A single glutamine on a helix of bacterial ribonuclease HII stood at the centre of this binding site, hydrogen-bonded to both the framework and the CDR3 loop of a nanobody. All structures and binding effects described here were predicted by computation, and none is an experimental finding.

The target sequence: MKVIEQLLIQSGISPIAGVDEAGRGACAGPLVIAAVVLKDPFAPELAPVRDSKEISEGKREEVFELIESIASSISVVIVPAEEVDARGVHAANLDGMRRAVNGLDVIPAYVLTDGYAIEGLGLPNLAVWKGDQVVVSISAASVIAKVTRDRIMRQMDTEFPLYGFAGHKGYITAAHTQALNEHGPCAQHRQSFSNVAALIHKQ

The starting nanobody: QVQLVETGGGLVQPGGSLRLSCTASGFTISNYMMTWYRQAPGKQRELVAVIFRKPSVTNYTDSVRGRFTISRDNTKNMVYLQMNSLKPEDTAVYYCNVGGATSWGQGTQVTVSS

Modelled complex:
Amino acid sequence: MKVIEQLLIQSGISPIAGVDEAGRGACAGPLVIAAVVLKDPFAPELAPVRDSKEISEGKREEVFELIESIASSISVVIVPAEEVDARGVHAANLDGMRRAVNGLDVIPAYVLTDGYAIEGLGLPNLAVWKGDQVVVSISAASVIAKVTRDRIMRQMDTEFPLYGFAGHKGYITAAHTQALNEHGPCAQHRQSFSNVAALIHKQ
Amino acid sequence: QVQLVETGGGLVQPGGSLRLSCTASGFTISNYMMTWYRQAPGKQRELVAVIFRKPSVTNYTDSVRGRFTISRDNTKNMVYLQMNSLKPEDTAVYYCNVGGATSWGQGTQVTVSS
Repeated sequence: MKVIEQLLIQSGISPIAGVDEAGRGACAGPLVIAAVVLKDPFAPELAPVRDSKEISEGKREEVFELIESIASSISVVIVPAEEVDARGVHAANLDGMRRAVNGLDVIPAYVLTDGYAIEGLGLPNLAVWKGDQVVVSISAASVIAKVTRDRIMRQMDTEFPLYGFAGHKGYITAAHTQALNEHGPCAQHRQSFSNVAALIHKQ
Repeated sequence: QVQLVETGGGLVQPGGSLRLSCTASGFTISNYMMTWYRQAPGKQRELVAVIFRKPSVTNYTDSVRGRFTISRDNTKNMVYLQMNSLKPEDTAVYYCNVGGATSWGQGTQVTVSS
């Protein structure tokens, strides 16, 4: 099976940027988008990046450091919860992807994303089904976004200790739902999300 | 043994500038994402800026974007926050930390008033 990065490079289309986000489905905390350009997406040292699905938090930190050392360009956008509420999560995500690509040190010849094409980018781009599993440039962006967001959420737990942010990273879990019912939402909760909005009227 | 010490705070008029410094000891910062947070009176600590191992990779909270600049000097084991066009709402204790770390130092007080 040919990998899309191989087809693009064989056609003379390079450099390639991968784009992904973390925290789209979380009801608390920021949305984080990353764009990554890899010098050689076929380099053997990228094996840990290709295998980065379903690894431990500590292992993901190691893969993050690897990506930082070998990527030719990295761009990160952090969208706070209040901006997600103001724009809507889908629009904030698309805008964040455009901003991440525009923040790269180089203009990519092609952009590959997980799940959503980037409308209004002005560059060739394609959404890839399960792109974080099959496109190493997207896998790299996924790790950068996820680790960056997880670090922010661990520190957020020190400021909002009632919700368990260090563990569930702001996602909807039984523990998070229980904390929301007991204590109500905090300043980091996304008030536009339905589970949070329902509790605001009970204040 | 592991320590981050923030300095450079003070009293400044609106529109003024300050440069905060963060000195690391007991470890080297070169392998870590570094952050600045701030805590205004009566509020929780909030993220202000991040800088990655590659110093060109930075991000800022919207309220400071274009006014504040995070930078690092790995040879001196230091992180900086250049704060320009200061406003009264920037009044806070500022804290430096390693990304993801949950222990906080004493910070440095920045007060912006006329």

Residues are numbered sequentially along each chain, not by an antibody scheme. The glutamine, target Gln155, bonded to the nanobody's Tyr37 and to the backbone of its Val98, Gly100 and Ala101. CDR2 lay against a target strand carrying Ile74, Val76 and Ile78. Each design was compared with its parent, the best design up to that point, and mutations always refer to the nanobody.

The first design put glutamate in place of Ser56, and it was predicted to weaken the interaction. This CDR2 serine had only grazed target Asp105, and the mutant had no dependable bound arrangement. Repulsion between two carboxylates may have contributed.

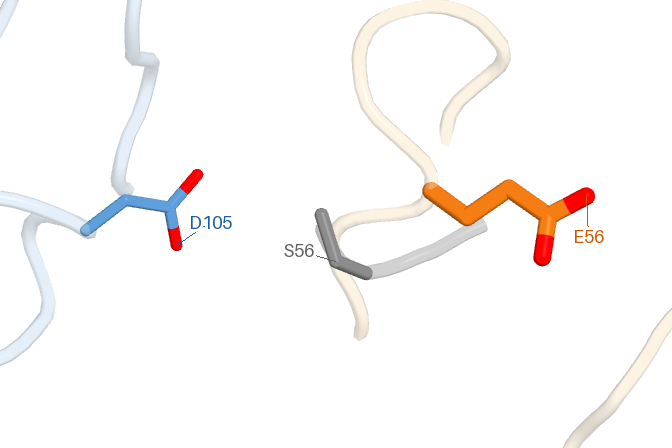
Glutamate (orange) in place of Ser56 (gray), overlaid on the parent's pose near target Asp105 (blue). These views use one predicted model apiece and draw its polar contacts as dashes; the discussion ignores those that don't recur across predictions.

For histidine in place of Thr102, the computed verdict was strongly destabilizing. The threonine, in CDR3, had rested against target Thr158. The complex became uncertain, perhaps because an imidazole ring could not fit where a small branched side chain had.

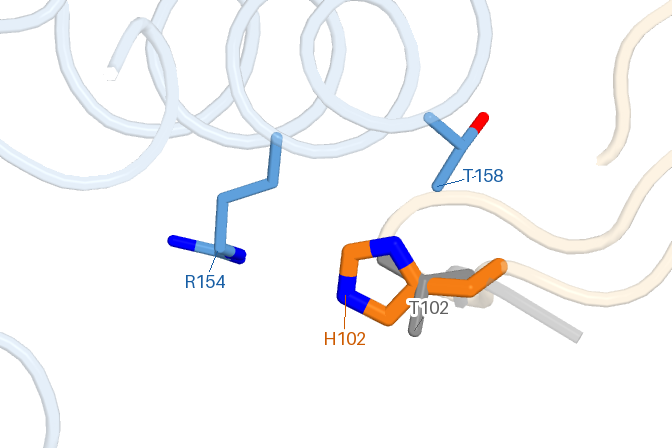
Histidine in place of Thr102, with target Arg154 and Thr158.

With glutamate in place of Gly100, predicted binding got much worse. The glycine's backbone had bonded to target Gln155, and no reliable pose was found without it. Glycine permits backbone angles that other residues resist, and the loop may have needed that freedom.

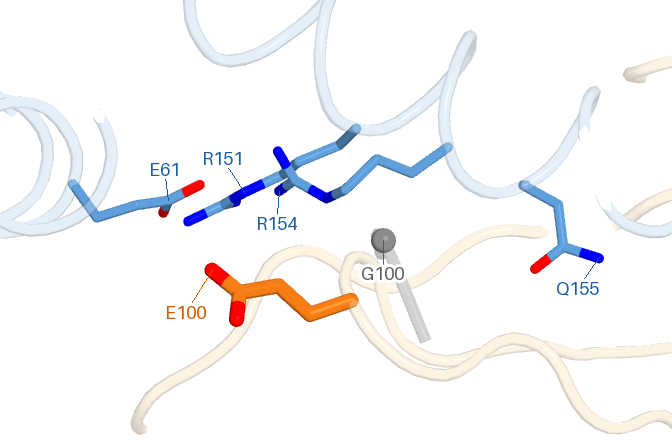
Glutamate in place of Gly100, with target Glu61, Arg151, Arg154 and Gln155.

Leucine in place of Ile29 seemed to help binding in the model. Neither residue kept a steady hold on the target from this CDR1 position, and the nanobody's Arg53 actually lost a hydrogen bond to the backbone of target Glu65. The contacts did not explain the gain. This design became the parent.

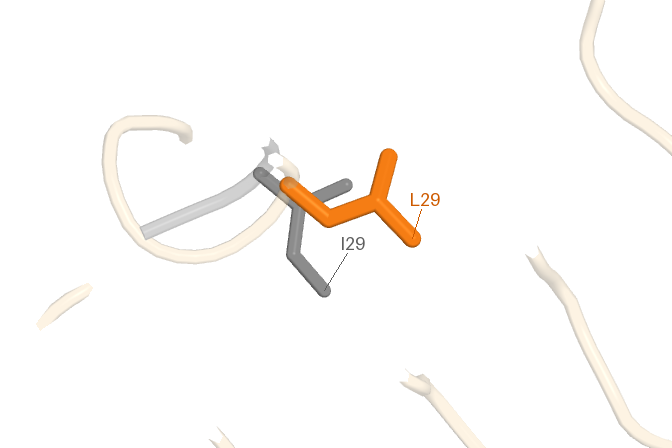
Leucine in place of Ile29, with no target residue near enough to draw.

The mutant with methionine in place of Ser56 was expected to bind far less avidly than its parent. The serine's light contact with target Asp105 gave way to an uncertain complex. Since methionine is neutral, charge could not account for both results at this position, and side-chain length was the likelier common cause.

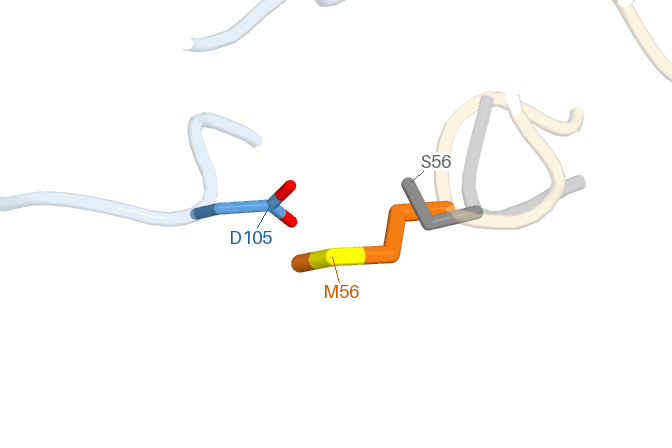
Methionine in place of Ser56, overlaid on the parent's pose near target Asp105.

Alanine in place of Val98 greatly weakened the modelled interaction, leaving no trustworthy pose. The valine had bonded to target Gln155 through its backbone, which alanine could also supply. Its side chain may therefore have served to brace CDR3.

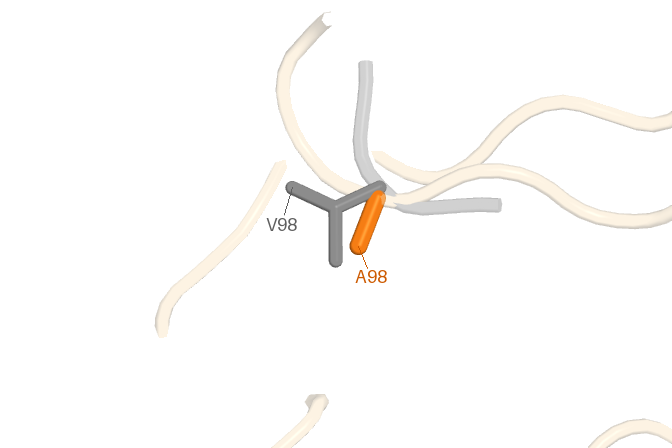
Alanine in place of Val98, with no target residue near enough to draw.

Tyrosine in place of Gly100 was judged highly destabilizing for predicted binding. The backbone bond to target Gln155 could no longer be placed with any certainty. An aromatic ring had fared like a carboxylate, which suggested a problem of space or loop shape.

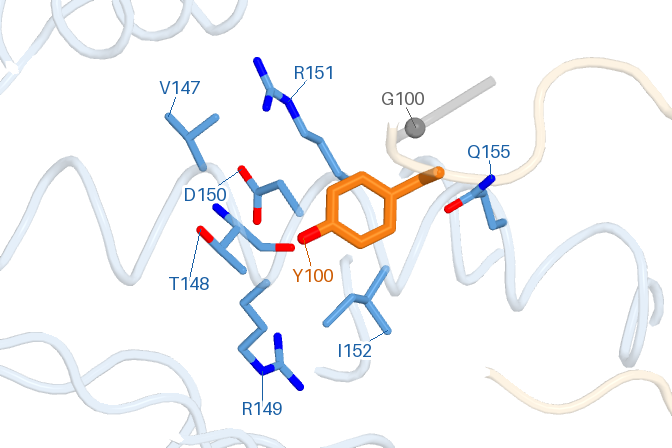
Tyrosine in place of Gly100, overlaid on the parent's pose beside target residues Val147 through Ile152 and Gln155.

When leucine in place of Val50 was combined with tyrosine in place of Asn97, computed binding fell sharply. Val50 in CDR2 had brushed target Ile78, and Asn97 in CDR3 had brushed target Gln155. Both replacements added bulk, but the uncertain complex could not be blamed on either alone.

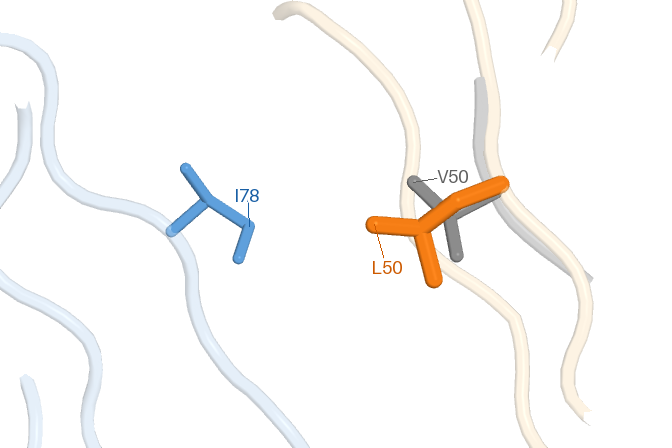
Leucine in place of Val50, with target Ile78.

Serine in place of Val57 appeared to hurt predicted binding badly. The valine had lain against target Ile74, and the mutant found no convincing fit. A small hydroxyl side chain was probably a poor cover for this hydrophobic part of the strand.

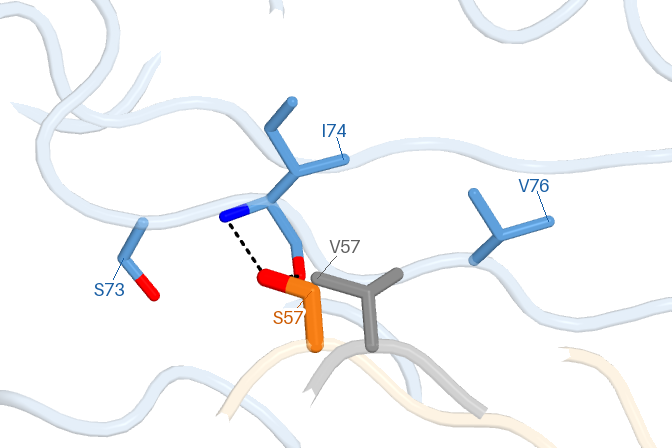
Serine in place of Val57, with target Ser73, Ile74 and Val76.

The design carrying aspartate in place of Gly100 was expected to bind much less tightly than the parent. Again the glycine's bond to target Gln155 gave way to an unresolved interface. Shortening the acidic side chain had brought no rescue, despite the target arginines nearby.

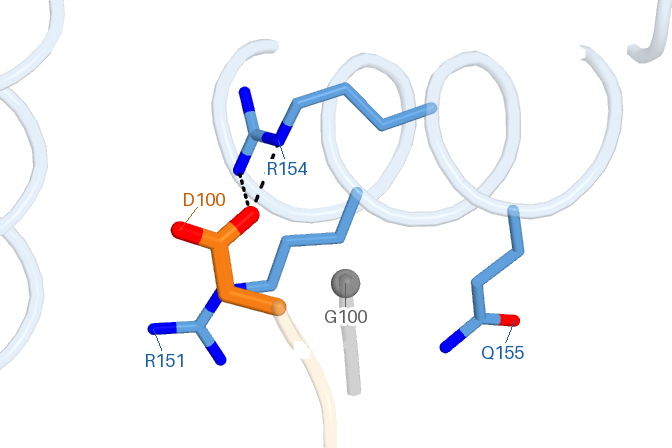
Aspartate in place of Gly100, with target Arg151, Arg154 and Gln155.

Glutamine in place of Thr35 severely weakened the predicted interaction. This CDR1 threonine had just reached target Gln155, and the mutant's placement was unreliable. A longer amide might have offered another hydrogen bond, but may instead have crowded the partners already gathered there.

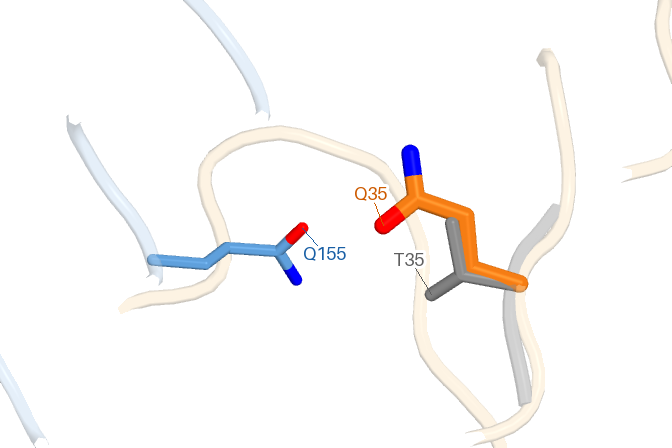
Glutamine in place of Thr35, overlaid on the parent's pose near target Gln155.

The model's verdict on tyrosine in place of Lys54 was strongly unfavourable. From CDR2, the lysine had hydrogen-bonded to the backbone of target Ala71 and Ser72, whereas the mutant yielded no credible complex. Backbone carbonyls suit a flexible, positively charged donor, which a rigid phenol presumably could not imitate.

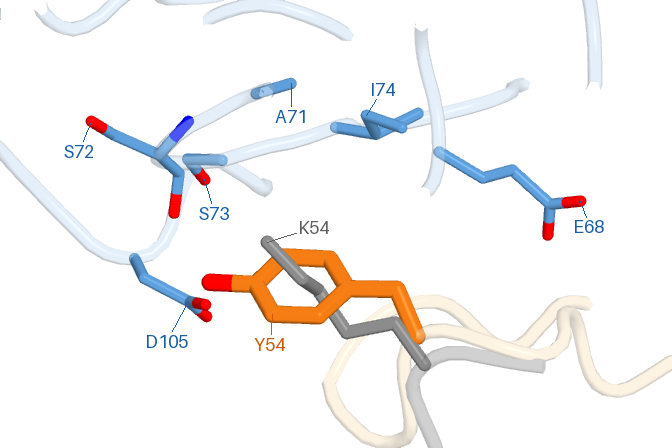
Tyrosine in place of Lys54, overlaid on the parent's pose with target Glu68, Ala71, Ser72, Ser73, Ile74 and Asp105.

With phenylalanine in place of Gly99, modelled binding became far poorer. This CDR3 glycine had only skimmed target Arg151 and Gln155. The mutant had no dependable pose, suggesting that any gap beside the helix was too small for a ring.

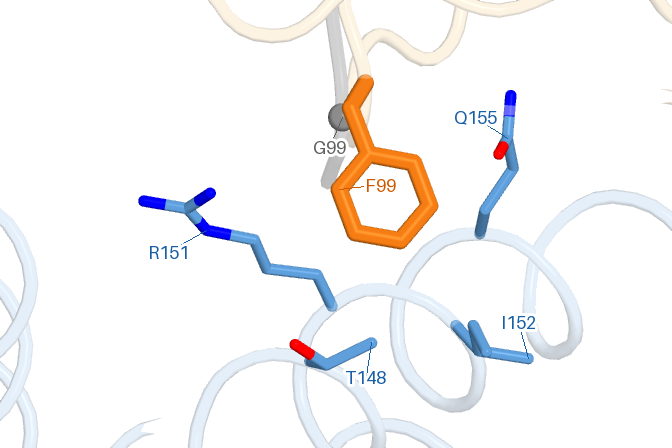
Phenylalanine in place of Gly99, with target Thr148, Arg151, Ile152 and Gln155.

Leucine in place of Asn97, together with arginine in place of Gly99, looked very harmful to predicted binding. Both original residues had lightly touched target Gln155, and the new complex was indeterminate. The arginine would have brought bulk and like charge towards target Arg151, although its effect was not isolated.

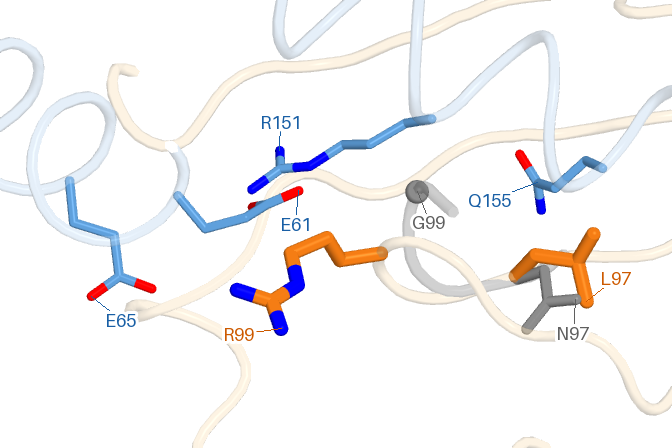
Arginine in place of Gly99 and leucine in place of Asn97, overlaid on the parent's pose with target Glu61, Glu65, Arg151 and Gln155.

The mutant with alanine in place of Gly99 was expected to bind more avidly than its parent. Where glycine had scarcely met target Arg151, alanine packed against it. One methyl group apparently filled a space that larger side chains overran. The mutation was carried forward alongside Leu29.

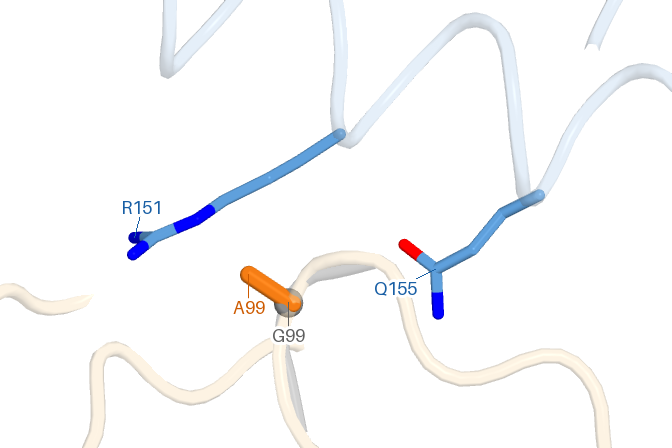
Alanine in place of Gly99, with target Arg151 and Gln155.

Glutamine in place of Arg53, paired with alanine in place of Gly100, weakened the computed interaction drastically. Arg53 in CDR2 had leaned on target Glu68 and bonded to it through its own backbone, while Gly100 had bonded to target Gln155. No reliable pose remained. Either the loss of positive charge beside a glutamate or the loss of glycine could have been responsible.

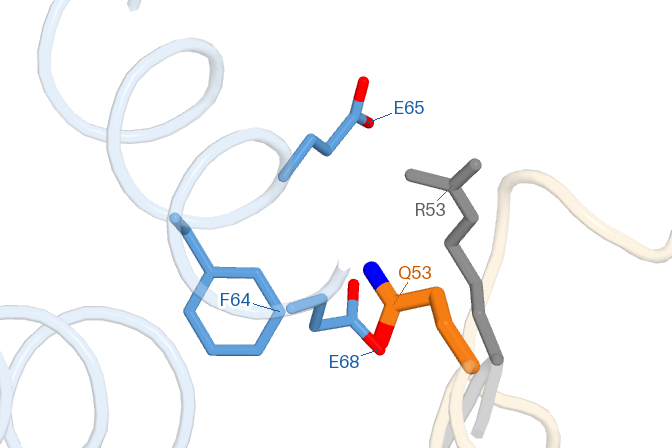
Glutamine in place of Arg53, overlaid on the parent's pose with target Phe64, Glu65 and Glu68.

For arginine in place of Lys54 with serine in place of Ala101, the predicted verdict was stabilizing. In this parent the lysine had bonded only to the backbone of target Ala71, while arginine, with its several donors, reached Ser72 as well. The serine preserved alanine's backbone bond to target Gln155. Neither mutation could be credited alone, and both passed into the new parent.

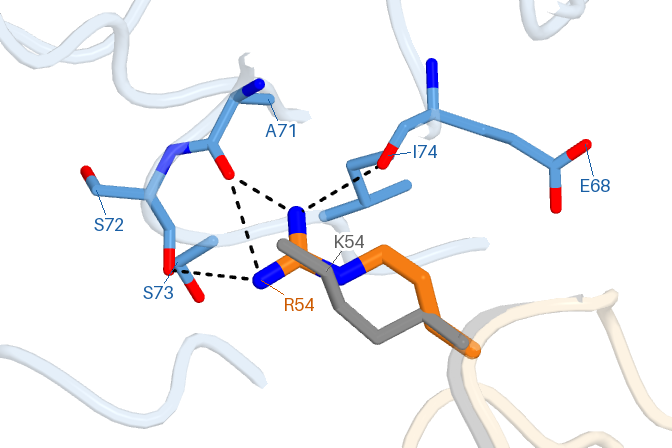
Arginine in place of Lys54, with target Glu68, Ala71, Ser72, Ser73 and Ile74.

With isoleucine in place of Val50, predicted binding got better, and the mutation was kept. Valine's glancing contact with target Ile78 became proper packing, probably because isoleucine added one carbon while retaining the branch near the backbone. The earlier leucine had been accompanied by a second mutation, so the two isomers were never fairly compared.

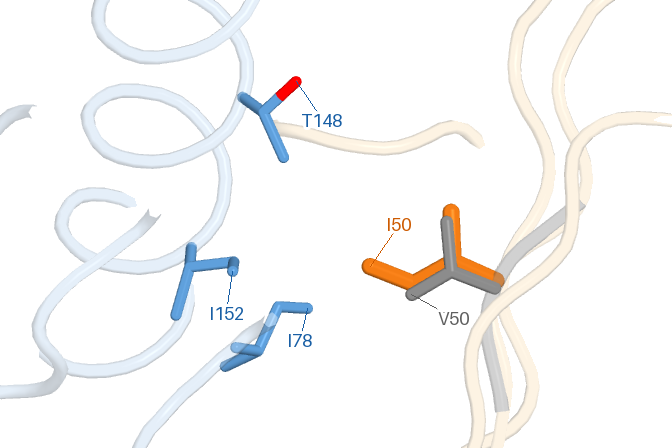
Isoleucine in place of Val50, with target Ile78, Thr148 and Ile152.

That design was the best overall. It carried Leu29, Ile50, Arg54, Ala99 and Ser101, had a well-defined modelled interface, and was predicted to bind far better than the starting nanobody.

Its sequence: QVQLVETGGGLVQPGGSLRLSCTASGFTLSNYMMTWYRQAPGKQRELVAIIFRRPSVTNYTDSVRGRFTISRDNTKNMVYLQMNSLKPEDTAVYYCNVAGSTSWGQGTQVTVSS

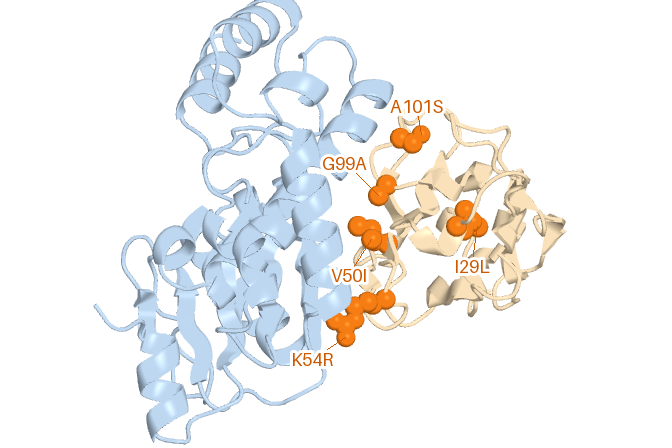
The final complex, with the target in pale blue, the nanobody in pale orange and the side chains that differ from the start as orange spheres.

The predictions favoured a binder that surrounded target Gln155 with Tyr37, Trp104 and the backbone of a compact CDR3. That loop did best with valine at 98, alanine at 99 against target Arg151, glycine at 100, a small residue at 101 and threonine at 102. Along the target strand, the preference was for hydrophobic cover, with the binder's Ile50 on Ile78, Val57 on Ile74 and Phe52 on Val76 and Phe64. The backbone of target Ala71 and Ser72 suited a long, positively charged donor at binder position 54. The binder's Arg45 formed a salt bridge with target Glu159, though it, Tyr37, Phe52 and Trp104 were never varied.

The models disfavoured every replacement tried for Gly100, bulk at 99 or 102, longer side chains at 35 or 56, an aromatic ring at 54, and trimming of the valines at 57 and 98. At the interface, the predicted gains came with modest extensions of side chains that already lay close to the target.